# Mutating a nanobody against an archaeal PIN domain protein

The target, a PIN domain-containing protein from a Micrarchaeota archaeon: MRKVLLDTNFLLVPYQFKVDIFTQVEELLEQAHAFIVPSGVIRELENLAKGKGKEGAAARFGIKLIRHHNPEKVESSGNVDDWILSYAKETGAIVATNDRKLRVKLKKNNVKVISLLSRSRVGVV

The starting nanobody: QVQLVESGGGLVQAGGSLRLSCAASGRISSNIDMGWFRQAPGKEREFVAAIDGMTGDTYYADSVKGRFTISRDNAKNTVYLQMNSLKPEDTAVYYCAADFVVFGDTVEASDVDYWGQGTQVTVSS

This is the structural model for those sequences.
């Protein structure tokens, strides 16, 4: 079963852009897959969720999505982006992220990446 | 781009009932929370009730719990507030709210993206 790792900035998309990322990724990936969320991503969302304004609201919505969809949680350590790269290289997991710097590193290492392509759609980049 | 139209307000005697409606039009996700706030003269707008867009769970301010019931008709994009056992302290302008995030039984007015124009509820003794 192929794994899709959800990065913090990707989990903000549903609130920011009114996009159902879980449905769109499921439609995009014709094979069976499982979503995973690193513990570092959860901690980043929790910190953002303490803040006021749109980003804080987006983070709170992201946490509610995690509770609702109940993706597999994986313990991570250290810098989240570095950990994500190492994990994806070792496991072949797809990474869902909008971080341009991380995306460049992932693509250089032949990791499949899903990102927001427009205000309403996600896709493989 | 979302419009919210409240109706159902009015003058009612203490102990009476009113039903508020809020019809939403425009581009609104069914996964986004909707609800009601109210504002009495000289006071800040306060949370009354909300319905979670993802789960359908309902949330109420302590002051209305057991007396008010929120519900939603997804086919019509309409949310309702049934107000029973009304008290003079319920007198306020009631505002429909959409596109906010219920988190930990609290809702911040600053998180609300869309407001209705408000409907006056006056409860006489």

The target site comprises helical residues P14, Y15, A49, K54, A57, R60, F61, I63, K64, L65, R67 and H68, and loop residues K18, V19, D20, K52 and G53. Numbering is sequential along each chain, with no antibody scheme, and all mutations are in the nanobody. Every structure and binding effect here is computed, not measured. The starting nanobody, which cannot be placed reliably on the target, serves as the first lead.

1. The predicted affinity of the F100P/F103S/D111G mutant, set against the current lead, comes out behind. CDR3 gives up two aromatic rings and a charge, but neither sequence docks reliably, so contacts cannot explain the drop.

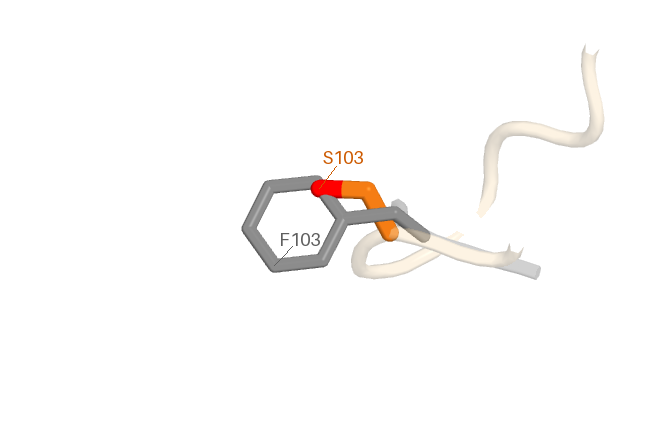
F103S, with the old binder overlaid on the new pose and no target residue near enough to draw (in close-ups, old side chains are gray, new ones orange and target residues blue). Only one of the repeated predictions is pictured each time, with dashes for its possible hydrogen bonds; some don't hold up in repeat predictions, and the text doesn't count them.

2. Bottom line on M54R/D113V: poorer predicted binding. Arginine adds a positive charge to CDR2, and valine removes a negative one from CDR3. Both might be unwelcome at a lysine-rich site, though there is no dependable pose to check.

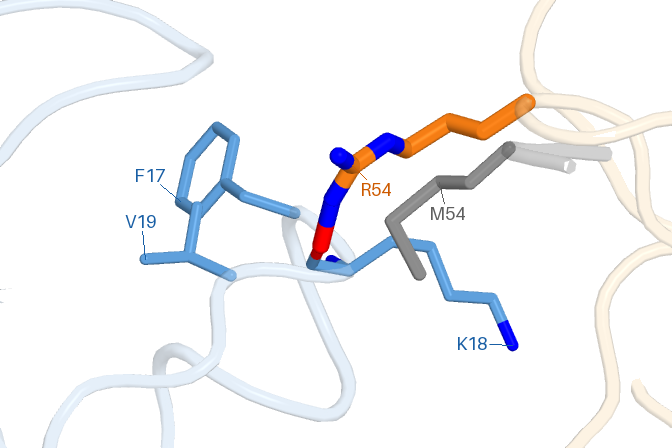
M54R near target F17, K18 and V19, with the old binder overlaid on the new pose.

3. Binding with F103V/D111G is predicted to worsen. CDR3 again loses a ring and an acid, this time keeping F100, and the binding mode remains unresolved.

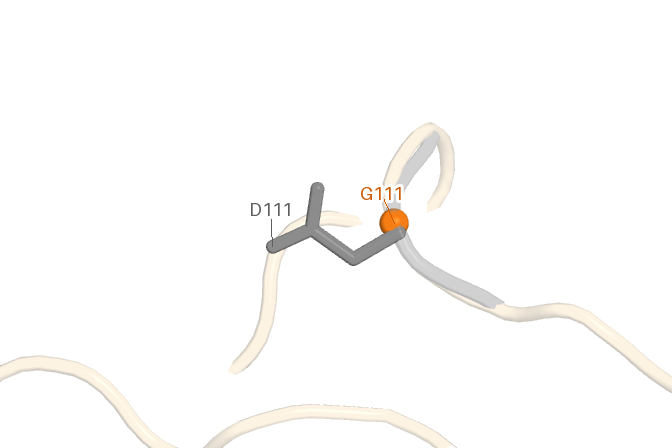
D111G, with the old binder overlaid on the new pose and no target residue within drawing range.

4. The M54Y/D111E mutant comes out behind the current lead in computed affinity. CDR2 gains a phenolic ring and CDR3 a longer acid, without producing a trustworthy complex to interpret.

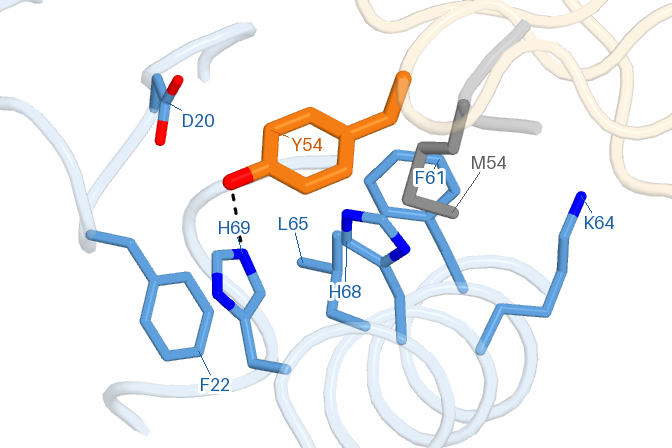
M54Y among target F61, K64, L65 and H68.

5. For R27Y/D99S/V102W, the bottom line is poorer predicted binding. Aromatics enter CDR1 and CDR3 while opposite charges depart. Placement stays uncertain and the cause unknown, so the starting sequence remains the lead.

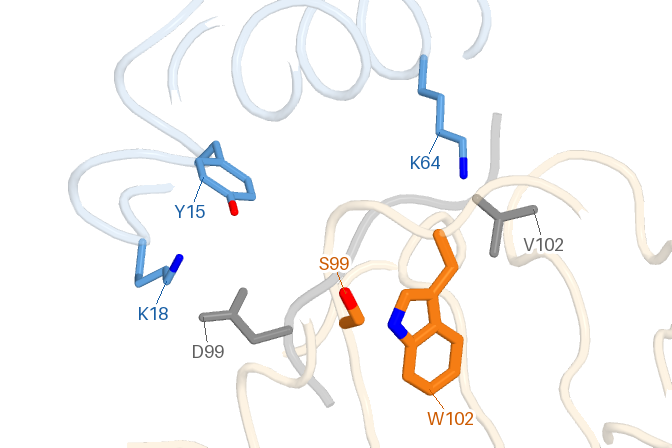
D99S and V102W with target Y15, K18 and K64.

6. Modelled binding with S29F/M54F/E108D improves greatly, and a defined complex emerges. In CDR1, F29 rests against target P14, K18, V19 and F61. In CDR2, F54 lies against target F61, K64, L65 and H68, while D108 in CDR3 only grazes target K52. The rings plausibly anchor the nanobody by covering the nonpolar surface around F61, although no mutation is tested alone. This mutant becomes the current lead.

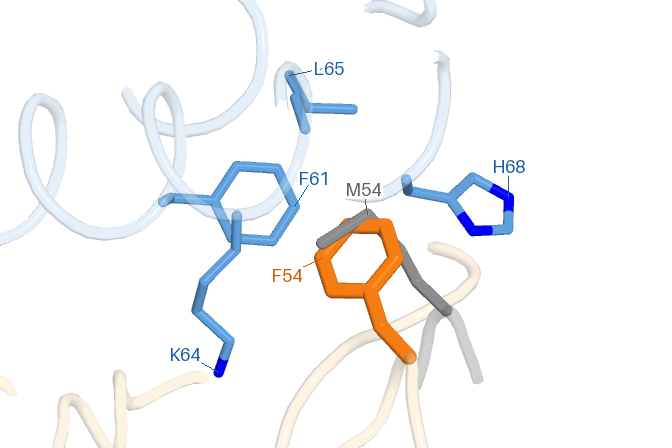
M54F beside target F61, K64, L65 and H68.

7. The predicted affinity of V102D/V112F falls far behind that of the current lead, and the pose becomes unreliable. In the lead, V102 hydrogen-bonds through its backbone to target K64, and V112 brushes target K54. Aspartate retains the backbone groups, so the added charge or the bulk at 112 may be disturbing CDR3.

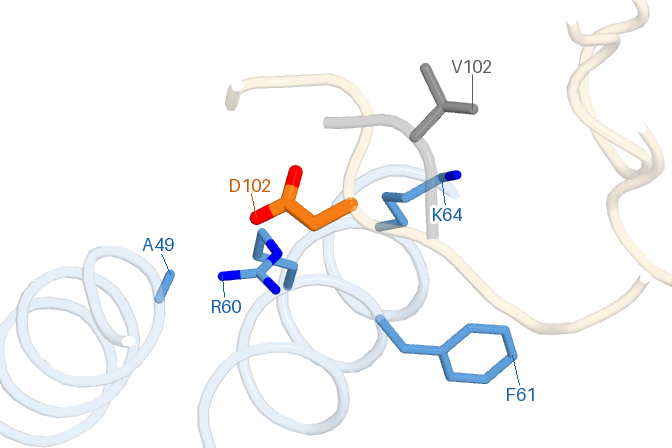
V102D, overlaid on the earlier design's pose, with target A49, R60, F61 and K64.

8. Bottom line on S110L/D111G: weaker computed binding. Leucine, like the serine before it, only skims the target's K52–K54 stretch. Glycine keeps D111's backbone hydrogen bond to target Y15 but loses the one to K54, the packing with A57 and the salt bridge to R60. Nanobody D108 now pairs with target R60 and bonds to the G53 backbone, and nanobody V101 meets target K64, apparently without making up the loss.

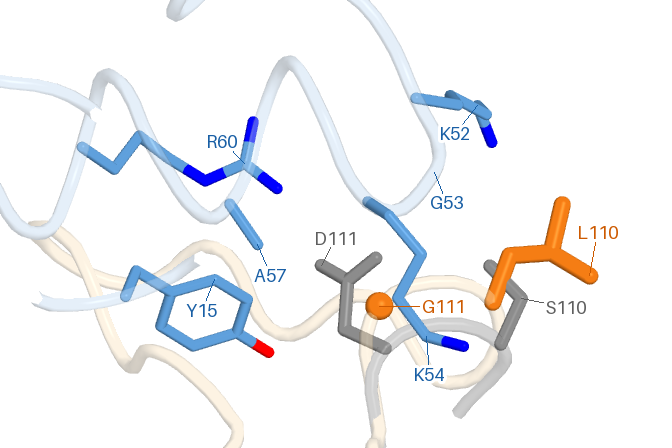
S110L and D111G with target Y15, K52, G53, K54, A57 and R60.

9. Binding with D52Y/D99I/D113F is predicted to worsen sharply, leaving no credible pose. Each replaced aspartate formed salt bridges: D52 in CDR2 with target K64, D99 with target K18, and D113 with target K18 and K54. Uncharged side chains cannot pair with these lysines, a likely reason for the collapse.

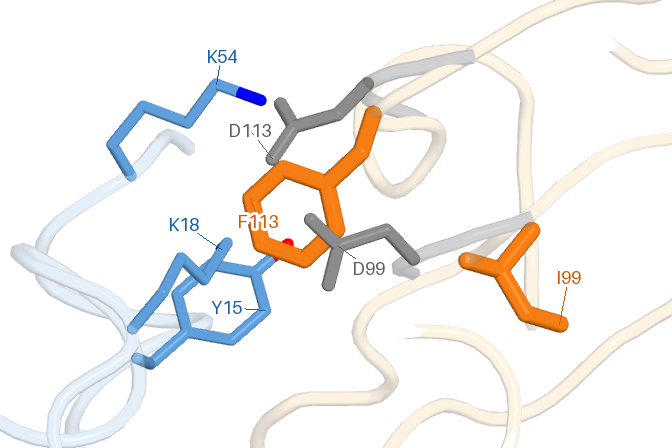
D99I and D113F, overlaid on the earlier design's pose, with target Y15, K18 and K54.

10. Set against the current lead, F54W/D108Y/D113N comes out far behind in predicted affinity. Tryptophan retains target F61, L65 and H68 but loses K64. Tyrosine leans on target K52 and R60, while asparagine trades D113's salt bridges for a hydrogen bond to target Y15. Nanobody F29 also slips off target V19 and F61, so both charge pairing and packing seem to suffer.

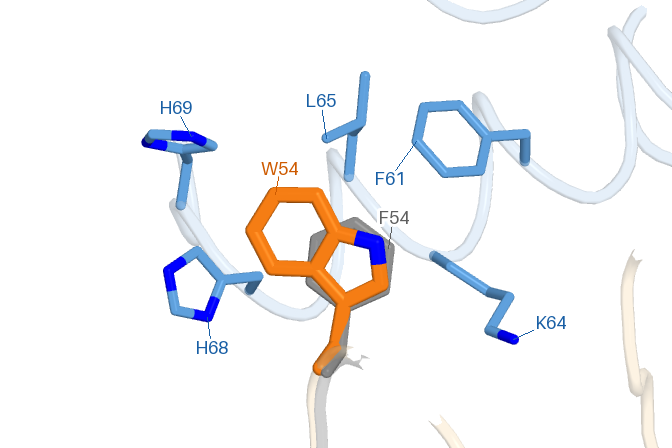
F54W with target F61, K64, L65, H68 and H69.

11. The bottom line on F100H/V102E is much poorer modelled binding, with no reliable placement. F100 had only slight contact with target Y15, and V102 bonded to target K64 through its backbone, so the contacts explain little. Both acids tried at 102 accompany large losses, though each comes with another mutation.

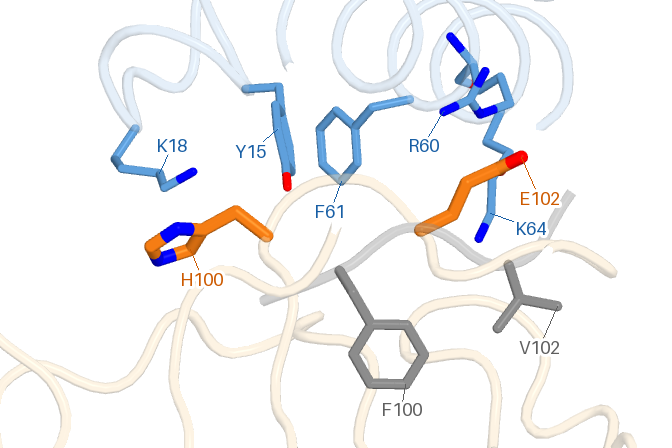
F100H and V102E, overlaid on the earlier design's pose, with target Y15, K18, R60, F61 and K64.

12. Predicted binding with F54Y/D99F worsens greatly, and docking again becomes uncertain. Tyrosine brings a hydroxyl to the ring that sat against target F61 and L65, while phenylalanine removes the acid paired with target K18. Either could be responsible.

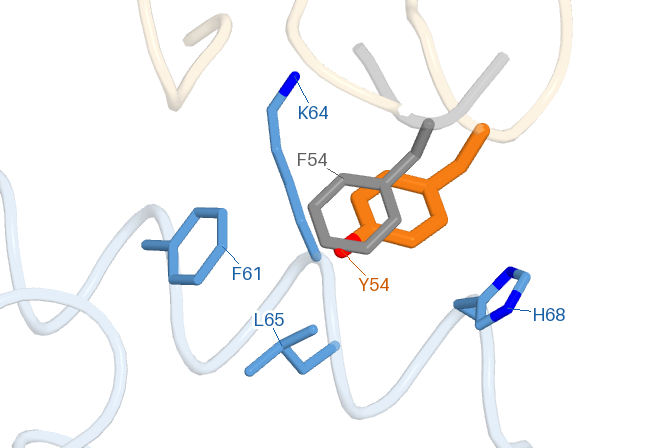
F54Y with target F61, K64, L65 and H68.

13. The D33P/D99E/F103W mutant comes out far behind in computed affinity and lacks a dependable pose. Proline removes CDR1's salt bridge to target K64 and constrains the backbone. Tryptophan may crowd the spot where F103 met target R60, I63 and K64. Glutamate preserves the charge at 99, making it the least obvious suspect.

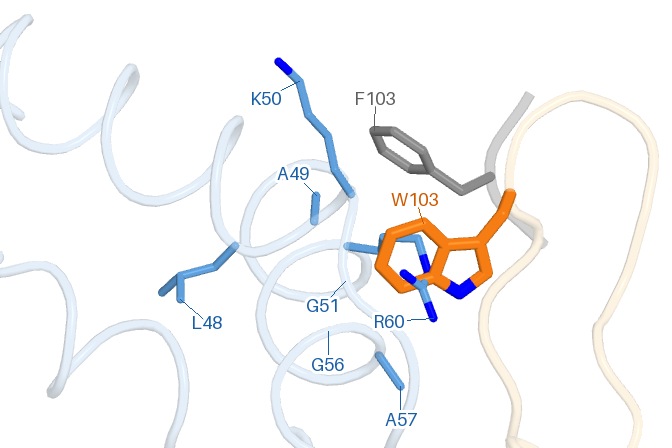
F103W, overlaid on the earlier design's pose, near target A49, K50, A57 and R60.

14. Bottom line on F29L/D52E/D111Q: far poorer predicted binding, and no settled complex. Leucine offers less surface to target P14, V19 and F61, glutamate lengthens the acid paired with target K64, and glutamine cannot form a salt bridge with target R60. Their effects cannot be separated.

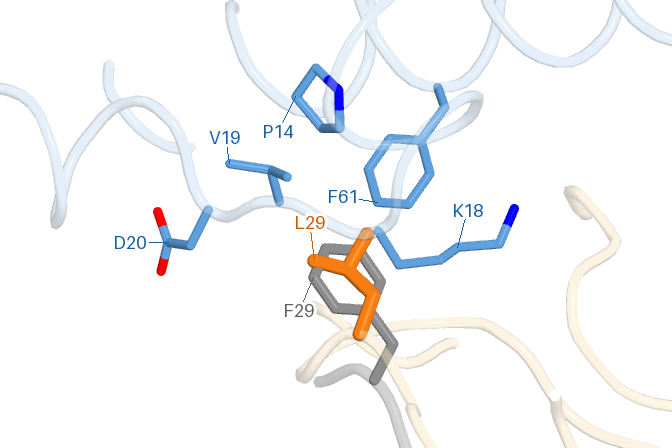
F29L with target P14, K18, V19, D20 and F61.

15. Binding with F29I/D99Q/F103Y is predicted to hold roughly level. I29 keeps target K18 and F61, exchanging P14 and V19 for Y15. Q99 rests on target Y15 without the K18 salt bridge, and Y103 keeps target R60 while swapping I63 and K64 for A49. Nanobody D111 loses its bridge to target R60, but new hydrogen bonds from nanobody R27 to the backbone of target F17 and K18 may compensate. The current lead stays.

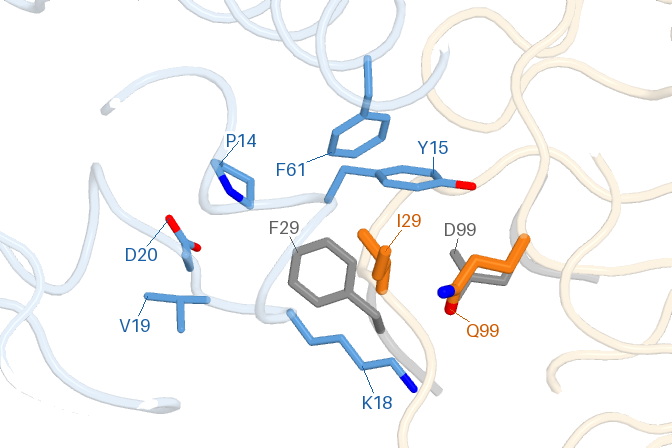
F29I and D99Q with target P14, Y15, K18, V19 and F61.

16. The predicted affinity of the I32T/F103L mutant comes out ahead. Where I32 in CDR1 made no lasting contact, threonine nestles against target Y15 and F61. Leucine preserves F103's contacts with target R60, I63 and K64. Nanobody N31 now reaches target F61, and nanobody V101 gains a backbone hydrogen bond to target R60 and contact with K64. The smaller side chains may let both loops sit closer, and this mutant takes the lead.

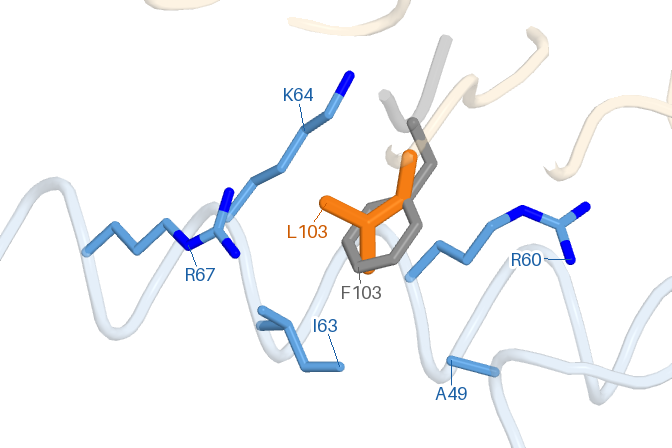
F103L with target A49, R60, I63, K64 and R67.

17. Bottom line on D99E/T106A: improved predicted binding. E99 keeps the backbone hydrogen bond to target Y15 and the salt bridge to K18, suggesting that glutamate alone does not explain mutant 13. A106 still touches target R60, as threonine did, and adds a backbone hydrogen bond to it. Nanobody S110 also bonds to the backbone of target G53. CDR3 may now fit more snugly, and both mutations are kept.

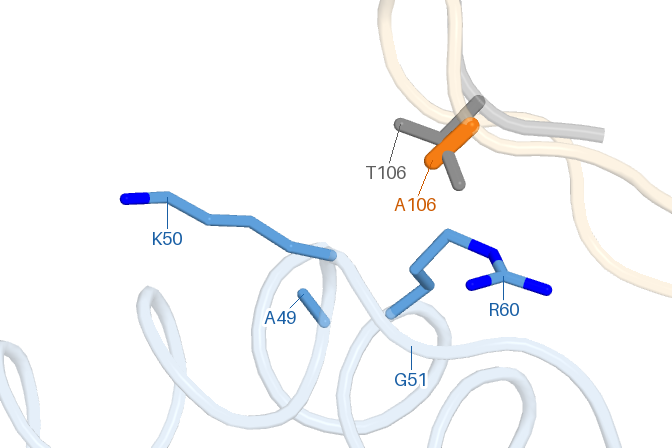
T106A with target A49, K50, G51 and R60.

Mutant 17 is the best design overall, with a confidently modelled interface and far stronger predicted binding than the start. It carries S29F/I32T/M54F/D99E/F103L/T106A/E108D: QVQLVESGGGLVQAGGSLRLSCAASGRIFSNTDMGWFRQAPGKEREFVAAIDGFTGDTYYADSVKGRFTISRDNAKNTVYLQMNSLKPEDTAVYYCAAEFVVLGDAVDASDVDYWGQGTQVTVSS

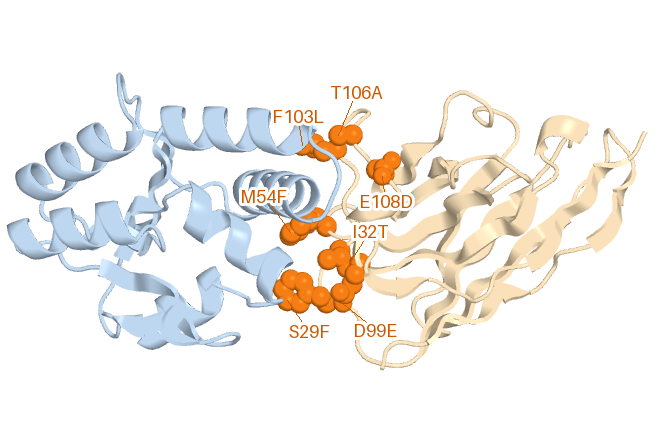
The final complex, with the target pale blue, the nanobody pale orange and side chains that differ from the start as orange spheres.

For this target, the predictions favor a nonpolar core flanked by acids. Nanobody F29 and F54 cover the surface around target F61, joined by N31, T32 and V101, while L103 lies against target R60 and I63. Acids meet the target's basic residues: D33 and D52 pair with K64, E99 with K18, D111 with R60, and D113 with K18 and K54. Modest side chains at nanobody positions 101, 102 and 106 accompany backbone hydrogen bonds to target R60 and K64.

The predictions disfavor stripping the acids at 33, 52, 111 and 113, adding one at 102, enlarging F54, putting tryptophan at 103 or placing a large hydrophobe at 99. There is some latitude, since I29, Q99 and Y103 are tolerated together. Because every mutant combines changes, these preferences for individual positions remain inferences.